The binder, a nanobody, covers a surface of an ABM domain-containing protein where a helical stretch lies beside the C-terminal strand. All structures and outcomes described here were computed, by predicting each complex and assessing its interface, and none was measured.

Target sequence: MMAAPAAITVVARWQALPGRTADVLVLAAALRRQSLAEPGCLGYEVFREVDDPATILLLERYRDPVAVEAHRASPHYRELLVERILPLLAQRQVELLRA

Starting nanobody: EVQLVESGGGLVQPGGSLRLSCAASGFTFDDYEDYWVRQAPGKGLEWVATIIGKRGYIYYVDSVKGRFTISRDNAKKSLYLQMNSLRAEDTAVYYCARLPYYDSSSGNPDDGGTYRGQGTLVTVSS

Co-folded model of the target and the binder:
Amino acid sequence: MMAAPAAITVVARWQALPGRTADVLVLAAALRRQSLAEPGCLGYEVFREVDDPATILLLERYRDPVAVEAHRASPHYRELLVERILPLLAQRQVELLRA
Amino acid sequence: EVQLVESGGGLVQPGGSLRLSCAASGFTFDDYEDYWVRQAPGKGLEWVATIIGKRGYIYYVDSVKGRFTISRDNAKKSLYLQMNSLRAEDTAVYYCARLPYYDSSSGNPDDGGTYRGQGTLVTVSS
């Protein structure tokens, strides 16, 4: 296969622990800002479910699979997502979609 | 059904060592974010160590750097935490957790989100 690497869309669904949604959103805003500074990050949007304030959806776009790996290897991924956000979540799902 | 089962906890003196194991079953993907987290008595969860992705990027919280080693054996479907030079502040229930990285182009069904085991207790006391 000689096709160029395809852009990657990442859809993440987070369920915050009871009473912790606001804390998660503050951290998600910081994570979004640092992720958008990555050369390969094309977009990073964070949404709340209209009827379930504990449910958060993230829509992330990356240039290619290498850009996704760079995001997962970044200091802000470790410092914000792994260290601070994950302990505040009851559940997390991540899907990788190719355009 | 997906499962994570921790083992290897126990009572150990300060300066001692323990090796925690996490047996994973029922997962159908090959790209994961794997974690050890811990909860000290009366405290919230603290992230300890992670292996991210197929390439296996490894990170530790500063308080365990140089003392703990995370590893993963994909053939044995196991995650490990080697804990050396244990201190009283390492006393906690330790959990492994795994997030399968679902790739919709693969055709495999989503096995669910992040899964966490039941935990194994580590007590560091003289």

Numbering is sequential along each chain and follows no antibody scheme. At the start, the binder's CDR1 and CDR2 loops and framework Trp47 lay mainly against the target's helices, from Glu69 to Leu86. CDR3 ran along the target's strand, from Gln91 to Arg98.

## Round 1

For the variant with Ile52 to Leu and Tyr101 to Arg, expected binding was far weaker than the starting design's. Ile52 had rested on target Arg72 and Tyr77, and Tyr101 on target Arg72, Val94 and Leu96. The variant could not be placed reliably. An arginine beside target Arg72 may have been repelled, though neither substitution was tested alone.

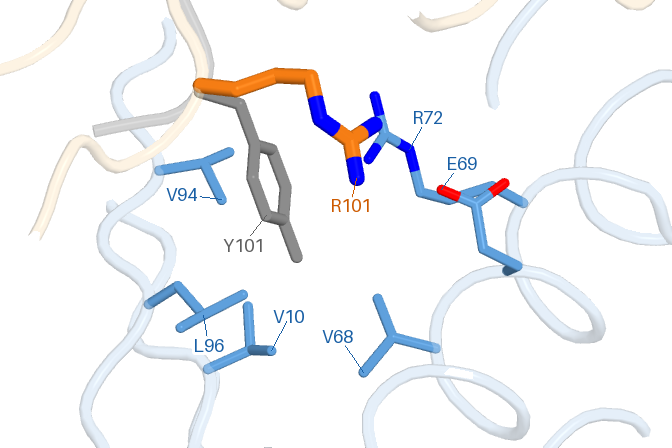
Tyr101 to Arg, overlaid on the earlier pose near target Arg72, Val94 and Leu96, with the old side chain gray, the new one orange and target residues blue. Here and below, any dashes link polar atoms that lie close in one sampled model; the text follows the consensus of the predictions, so the two can differ.

## Round 2

With Leu99 to Lys and Tyr101 to Met, the binder's predicted hold loosened sharply. No dependable binding arrangement emerged. Leu99 had lain against target Arg92, where lysine would bring a like charge, and methionine may have been a poor replacement for the broad ring of Tyr101.

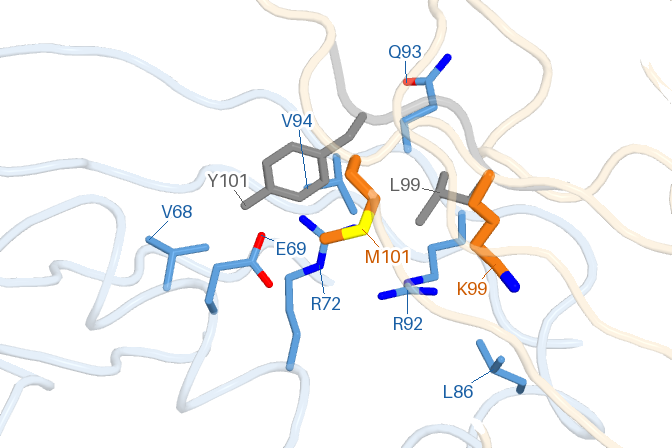
Leu99 to Lys and Tyr101 to Met, overlaid on the earlier pose near target Arg72, Arg92 and Val94.

## Round 3

Changing Ser104 to Asn, Ser105 to Thr and Gly112 to Gln left a predicted binder about as good as before. Asn104 kept the backbone hydrogen bond to target Leu96 and reached target Leu97 and Arg98. Gln112 settled against target Gln93, while Thr105 made no lasting contact. The added contacts brought no clear benefit, and the starting design stayed.

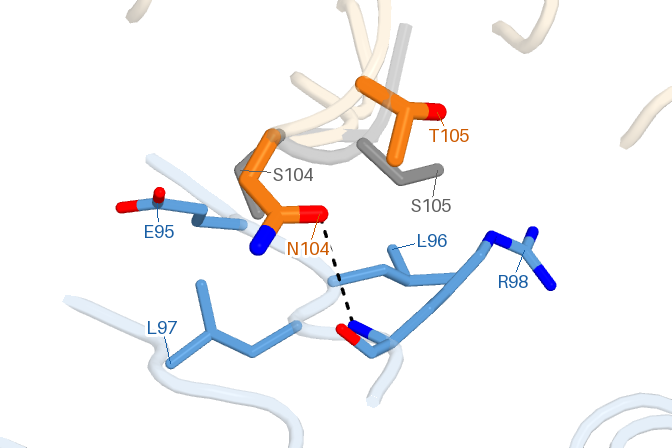
Ser104 to Asn and Ser105 to Thr, beside target Glu95 through Arg98.

## Round 4

Carrying Tyr102 to Pro and Gly113 to Ala, the binder was predicted to bind more readily. Pro102 gave up the tyrosine's packing against target Glu95 but kept the backbone bond to target Leu96. Ala113 rested on target Gln93, which glycine had only grazed. Both substitutions restrict backbone motion, so either may have steadied CDR3. This became the best design so far.

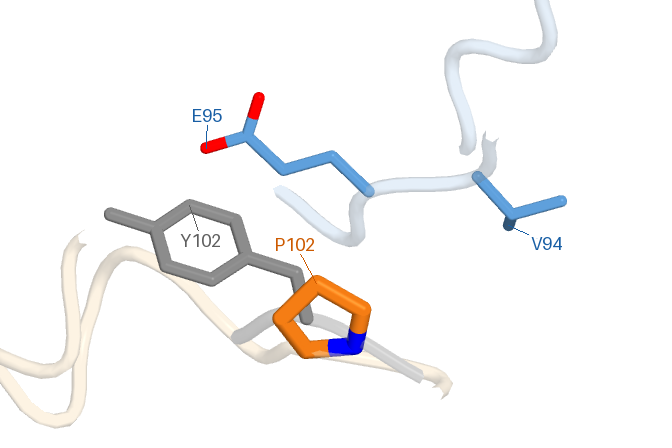
Tyr102 to Pro, beside target Val94 and Glu95.

## Round 5

Given Asp31 to Lys, Ile52 to Leu and Ala113 to Ile, computed binding dropped steeply. The complex was too uncertain to interpret. Asp31 had formed a salt bridge with target Arg72, which lysine could not keep, although it might have suited nearby target Glu69. The other substitutions may have disturbed packing at target Tyr77 and Gln93.

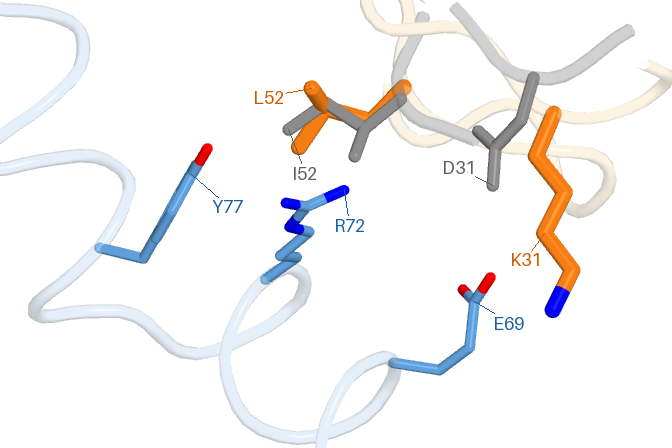
Ile52 to Leu and Asp31 to Lys, near target Glu69, Arg72 and Tyr77.

## Round 6

Versus the best design so far, the variant with Leu99 to Phe and Tyr101 to Met was predicted to be the weaker binder. Its position on the target was uncertain. Both original residues had touched target Val94, and both replacements were hydrophobic, suggesting that shape mattered here too.

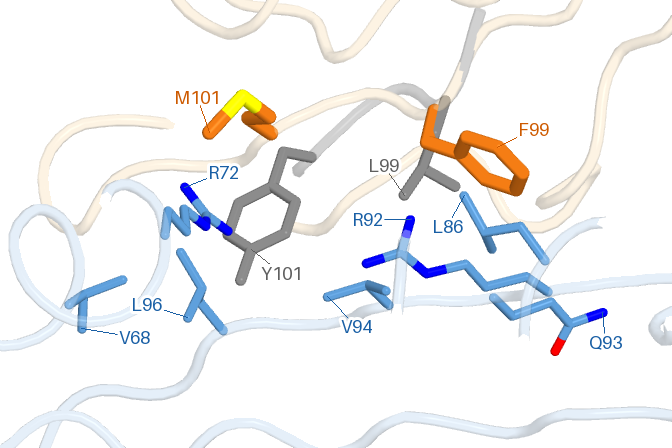
Leu99 to Phe and Tyr101 to Met, near target Arg72, Arg92 and Val94.

## Round 7

For the variant with Tyr35 to Val and Ile52 to Val, expected binding was far weaker than that of the best design so far. No convincing complex formed in the model. The shorter valines may have failed to reach target Leu86, previously met by Tyr35, and target Arg72 and Tyr77, met by Ile52.

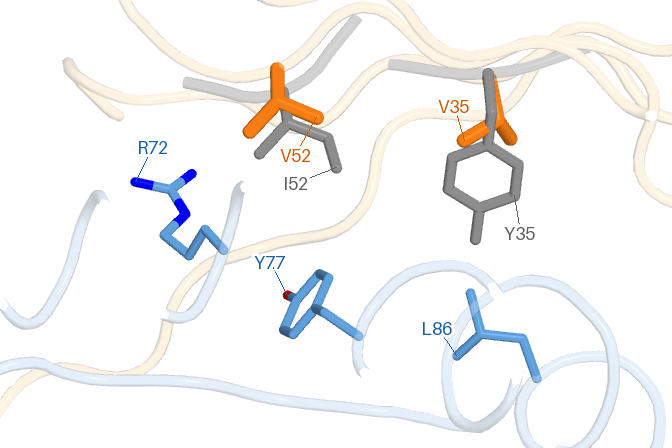
Tyr35 to Val and Ile52 to Val, overlaid on the earlier pose near target Arg72, Tyr77 and Leu86.

## Round 8

With Asp31 to Ser and Pro102 to Glu, the modelled hold loosened greatly. The binder had no clear placement. Serine lacked the charge for the salt bridge to target Arg72, while glutamate removed proline's rigidity and may have been repelled by target Glu95.

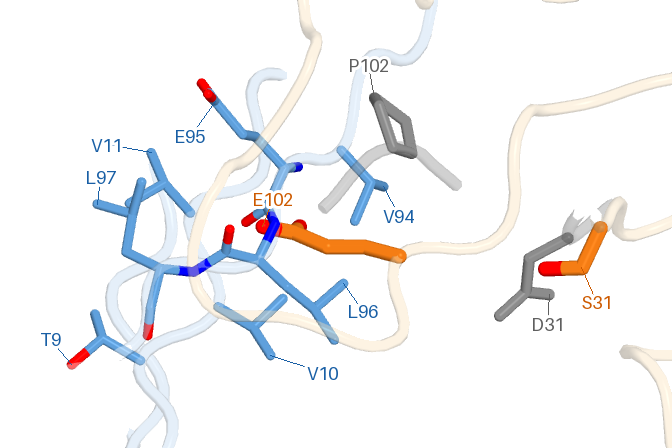
Pro102 to Glu and Asp31 to Ser, overlaid on the earlier pose with target Val94 through Leu97.

## Round 9

Changing Tyr59 to Gln, Tyr101 to Arg and Thr114 to Leu left a much weaker predicted binder. Its contacts could not be assigned. Tyr59 had leaned on target Ala73 and Arg78, and Thr114 had hydrogen-bonded to target Gln91 and Arg92. Losing Tyr101 again accompanied a setback, implicating its ring without isolating it.

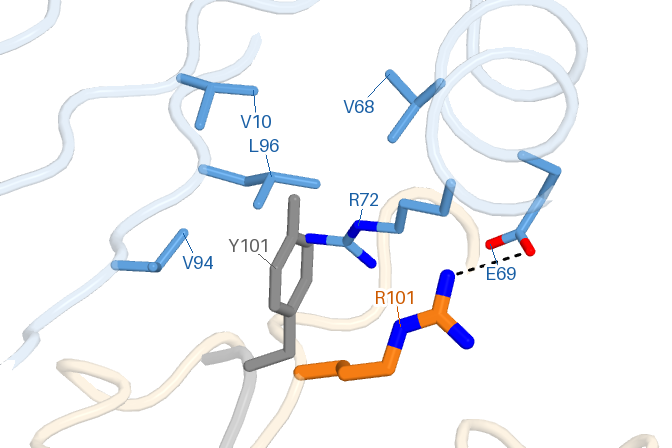
Tyr101 to Arg, among target Val68, Arg72, Val94 and Leu96.

## Round 10

Carrying Gly53 to Glu and Leu99 to Gln, the binder was predicted to bind far less readily. The model offered no trustworthy arrangement. Gly53 had skimmed target Arg72, and there may have been no room for glutamate despite its complementary charge. Polar glutamine may also have fitted poorly where leucine met target Arg92 and Val94.

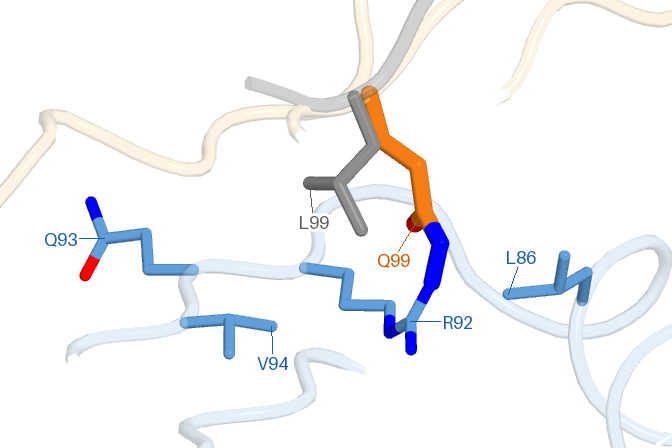
Leu99 to Gln, near target Leu86, Arg92 and Val94.

## Round 11

Given Ser104 to Leu and Pro109 to Arg, computed binding rose. Leu104 traded serine's hydrogen bonds to target Glu95 and Leu96 for packing along target Leu96, Leu97 and Arg98. Where Pro109 had made no stable contact, Arg109 touched target Leu97 and formed a salt bridge with target Glu95. Either the nonpolar contact or the charge pairing could have outweighed the contacts lost between Tyr59 and target Ala73, and between Trp47 and target Arg78. Both substitutions were carried forward.

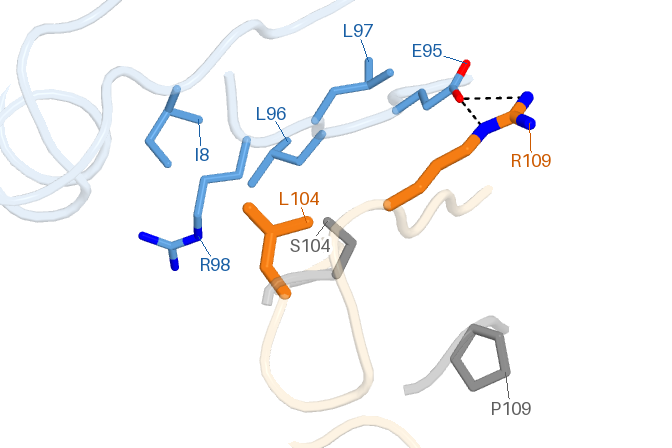
Ser104 to Leu and Pro109 to Arg beside target Glu95 through Arg98, with the old binder overlaid on the new pose.

## Round 12

Versus the best design so far, the variant with Asp110 to Gly and Gly112 to Ser was predicted to bind about equally well. Gly110 lost the backbone bond to target Leu96, apparently at little cost, while Ser112 preserved the one to target Val94. The pair was not adopted.

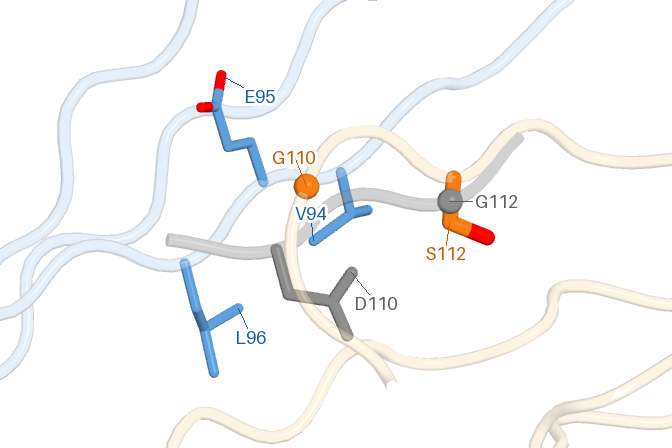
Asp110 to Gly and Gly112 to Ser, beside target Val94, Glu95 and Leu96.

## Round 13

For the variant with Asn108 to Lys, Asp110 to Phe and Gly112 to Leu, expected binding was far weaker than that of the best design so far. Binder positions 108 and 110 lost their backbone bonds to target Arg98 and Leu96. Leu112 kept its bond and pressed against target Val94, but Tyr101 and Pro102 lost their packing there. The bulkier side chains may have pried the loop from the strand.

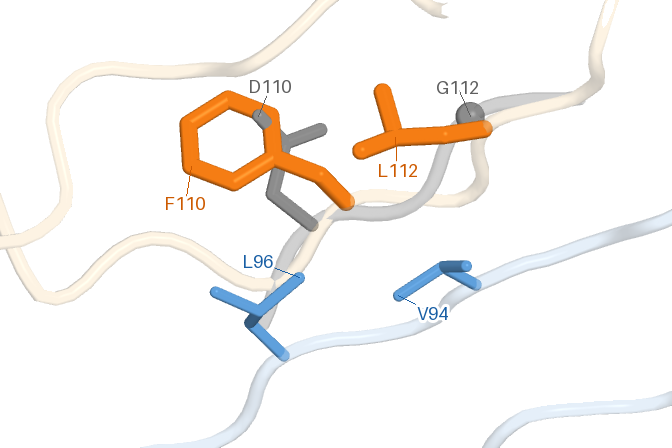
Asp110 to Phe and Gly112 to Leu, beside target Val94 and Leu96.

## Round 14

With Ile52 to Val, Tyr59 to Met and Leu104 to Ala, the predicted hold loosened severely. How the variant would sit was unclear. All three side chains shrank, probably thinning the packing against target Tyr77, Arg78 and Leu96 through Arg98, respectively.

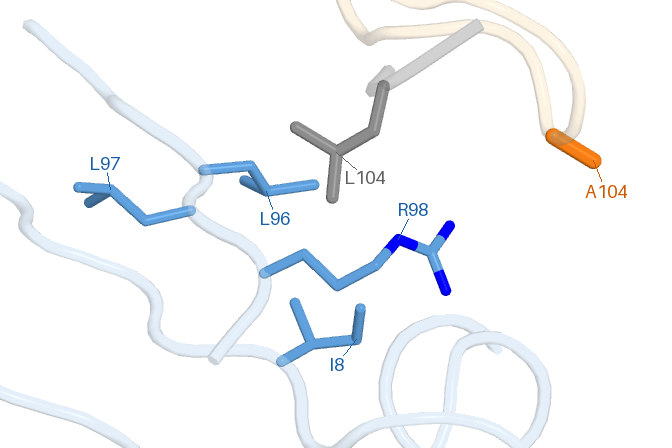
Leu104 to Ala, overlaid on the earlier pose near target Ile8 and Leu96 through Arg98.

## Round 15

Changing Leu99 to Phe, Pro102 to Tyr and Ala113 to Gly left a far weaker predicted binder. No reliable complex was found. The replaced residues had covered target Gln93 through Leu96. Undoing round 4 may have relaxed the loop, and phenylalanine may have crowded target Val94.

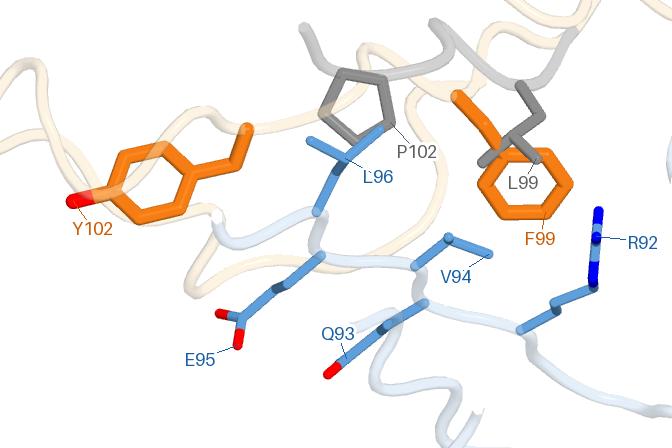
Pro102 to Tyr and Leu99 to Phe, along target Arg92 through Leu96.

## Round 16

Carrying Asn108 to Gly and Gly112 to Ser, the binder was predicted to bind much as before. Gly108 lost the backbone bond to target Arg98, Ser112 kept the one to target Val94, and Tyr59 regained its hydrogen bond to target Ala73. These shifts may have offset one another, and the best design so far stood.

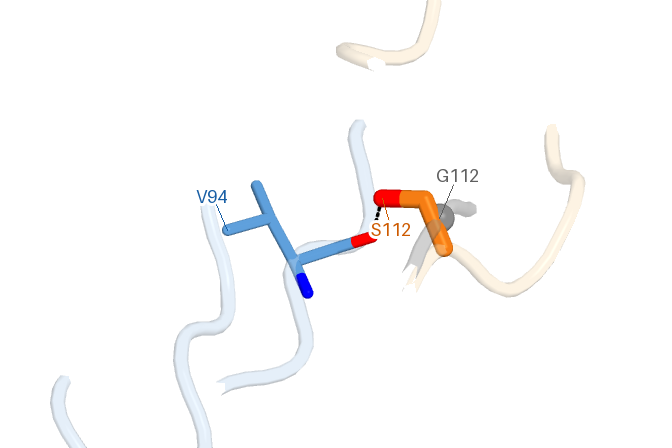
Gly112 to Ser, beside target Val94.

## Round 17

Given Asn108 to Gly, Asp110 to Gly and Gly112 to Ser, computed binding rose. Gly108 had no persistent contact, but Gly110 and Ser112 held the backbone bonds to target Leu96 and Val94. Framework Leu45 reached target Pro87, while Pro102 left target Glu95 and Thr114 lost a hydrogen bond to target Arg92. The contacts did not explain why the trio helped when the pairs in rounds 12 and 16 had not. All three substitutions were kept.

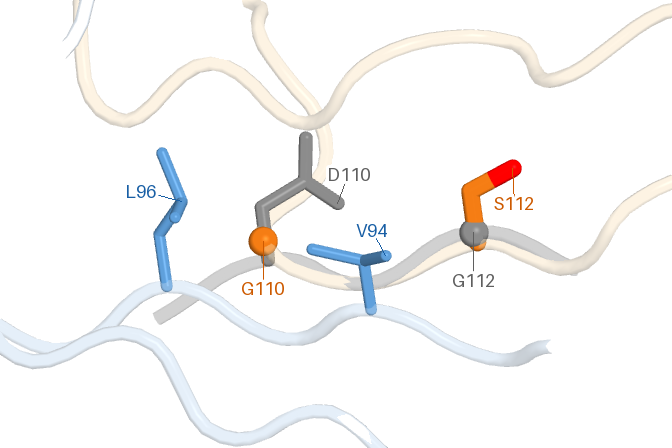
Asp110 to Gly and Gly112 to Ser, beside target Val94 and Leu96.

## Round 18

Versus the best design so far, the variant with Leu104 to Tyr, Ser112 to Tyr and Thr114 to Tyr was predicted to be much the weaker binder. Tyr104 met target Pro65, giving up leucine's packing along the strand. Tyr112 added packing against target Val94, and Tyr114 against target Leu86 and Arg92. However, Gly110 lost its bond to target Leu96, and binder Asp111 now faced the like charge of target Glu95. The large rings may have distorted the loop.

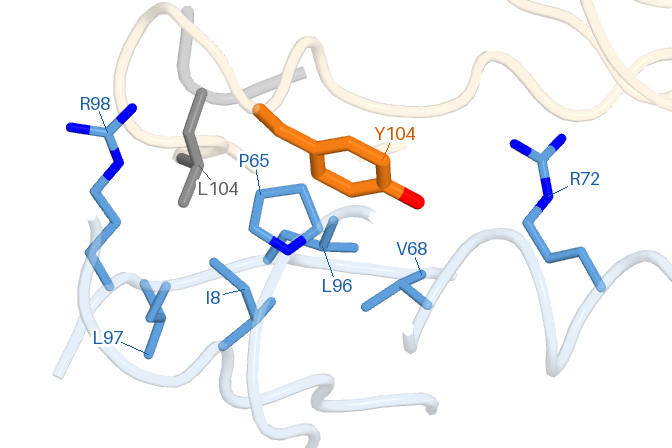
Leu104 to Tyr, near target Pro65 and Leu96 through Arg98.

## The resulting design

The best design overall came from round 17 and was predicted to bind far better than the start, in a confidently modelled complex. It carried Tyr102 to Pro, Ser104 to Leu, Asn108 to Gly, Pro109 to Arg, Asp110 to Gly, Gly112 to Ser and Gly113 to Ala, all in CDR3.

Final sequence: EVQLVESGGGLVQPGGSLRLSCAASGFTFDDYEDYWVRQAPGKGLEWVATIIGKRGYIYYVDSVKGRFTISRDNAKKSLYLQMNSLRAEDTAVYYCARLPYPDLSSGGRGDSATYRGQGTLVTVSS

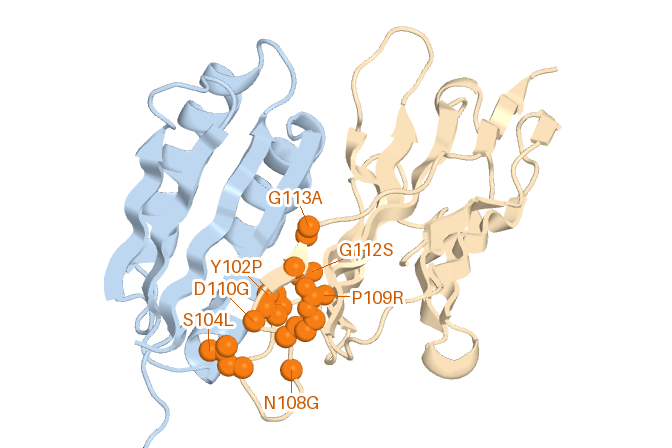
The whole final complex, with the target pale blue, the binder pale orange and side chains that differ from the start as orange spheres.

Along the target's strand, the predictions favored backbone pairing from binder Gly110, Ser112 and Thr114 to target Leu96, Val94 and Arg92. Around it they favored compact nonpolar side chains at Leu99, Pro102, Leu104 and Ala113, and an aromatic Tyr101 spanning helix and strand. Binder Arg109 arrived with a gain, but its salt bridge was absent from the final interface.

Over the helices, the favored design kept acidic Asp31 and Glu33 against target Arg72, with Glu33 also pairing with target Arg92. Binder Tyr35, Trp47, Ile52 and Tyr59 supplied aromatic or branched surfaces for target Tyr77, Arg78, Val82 and Leu86.

Because substitutions always came in groups, individual preferences remain inferences. With that caution, the predictions argued against replacing binder Asp31, Ile52, Leu99 or Tyr101, shrinking the side chains that cover the helices, or loading the strand-pairing stretch of CDR3 with several bulky residues.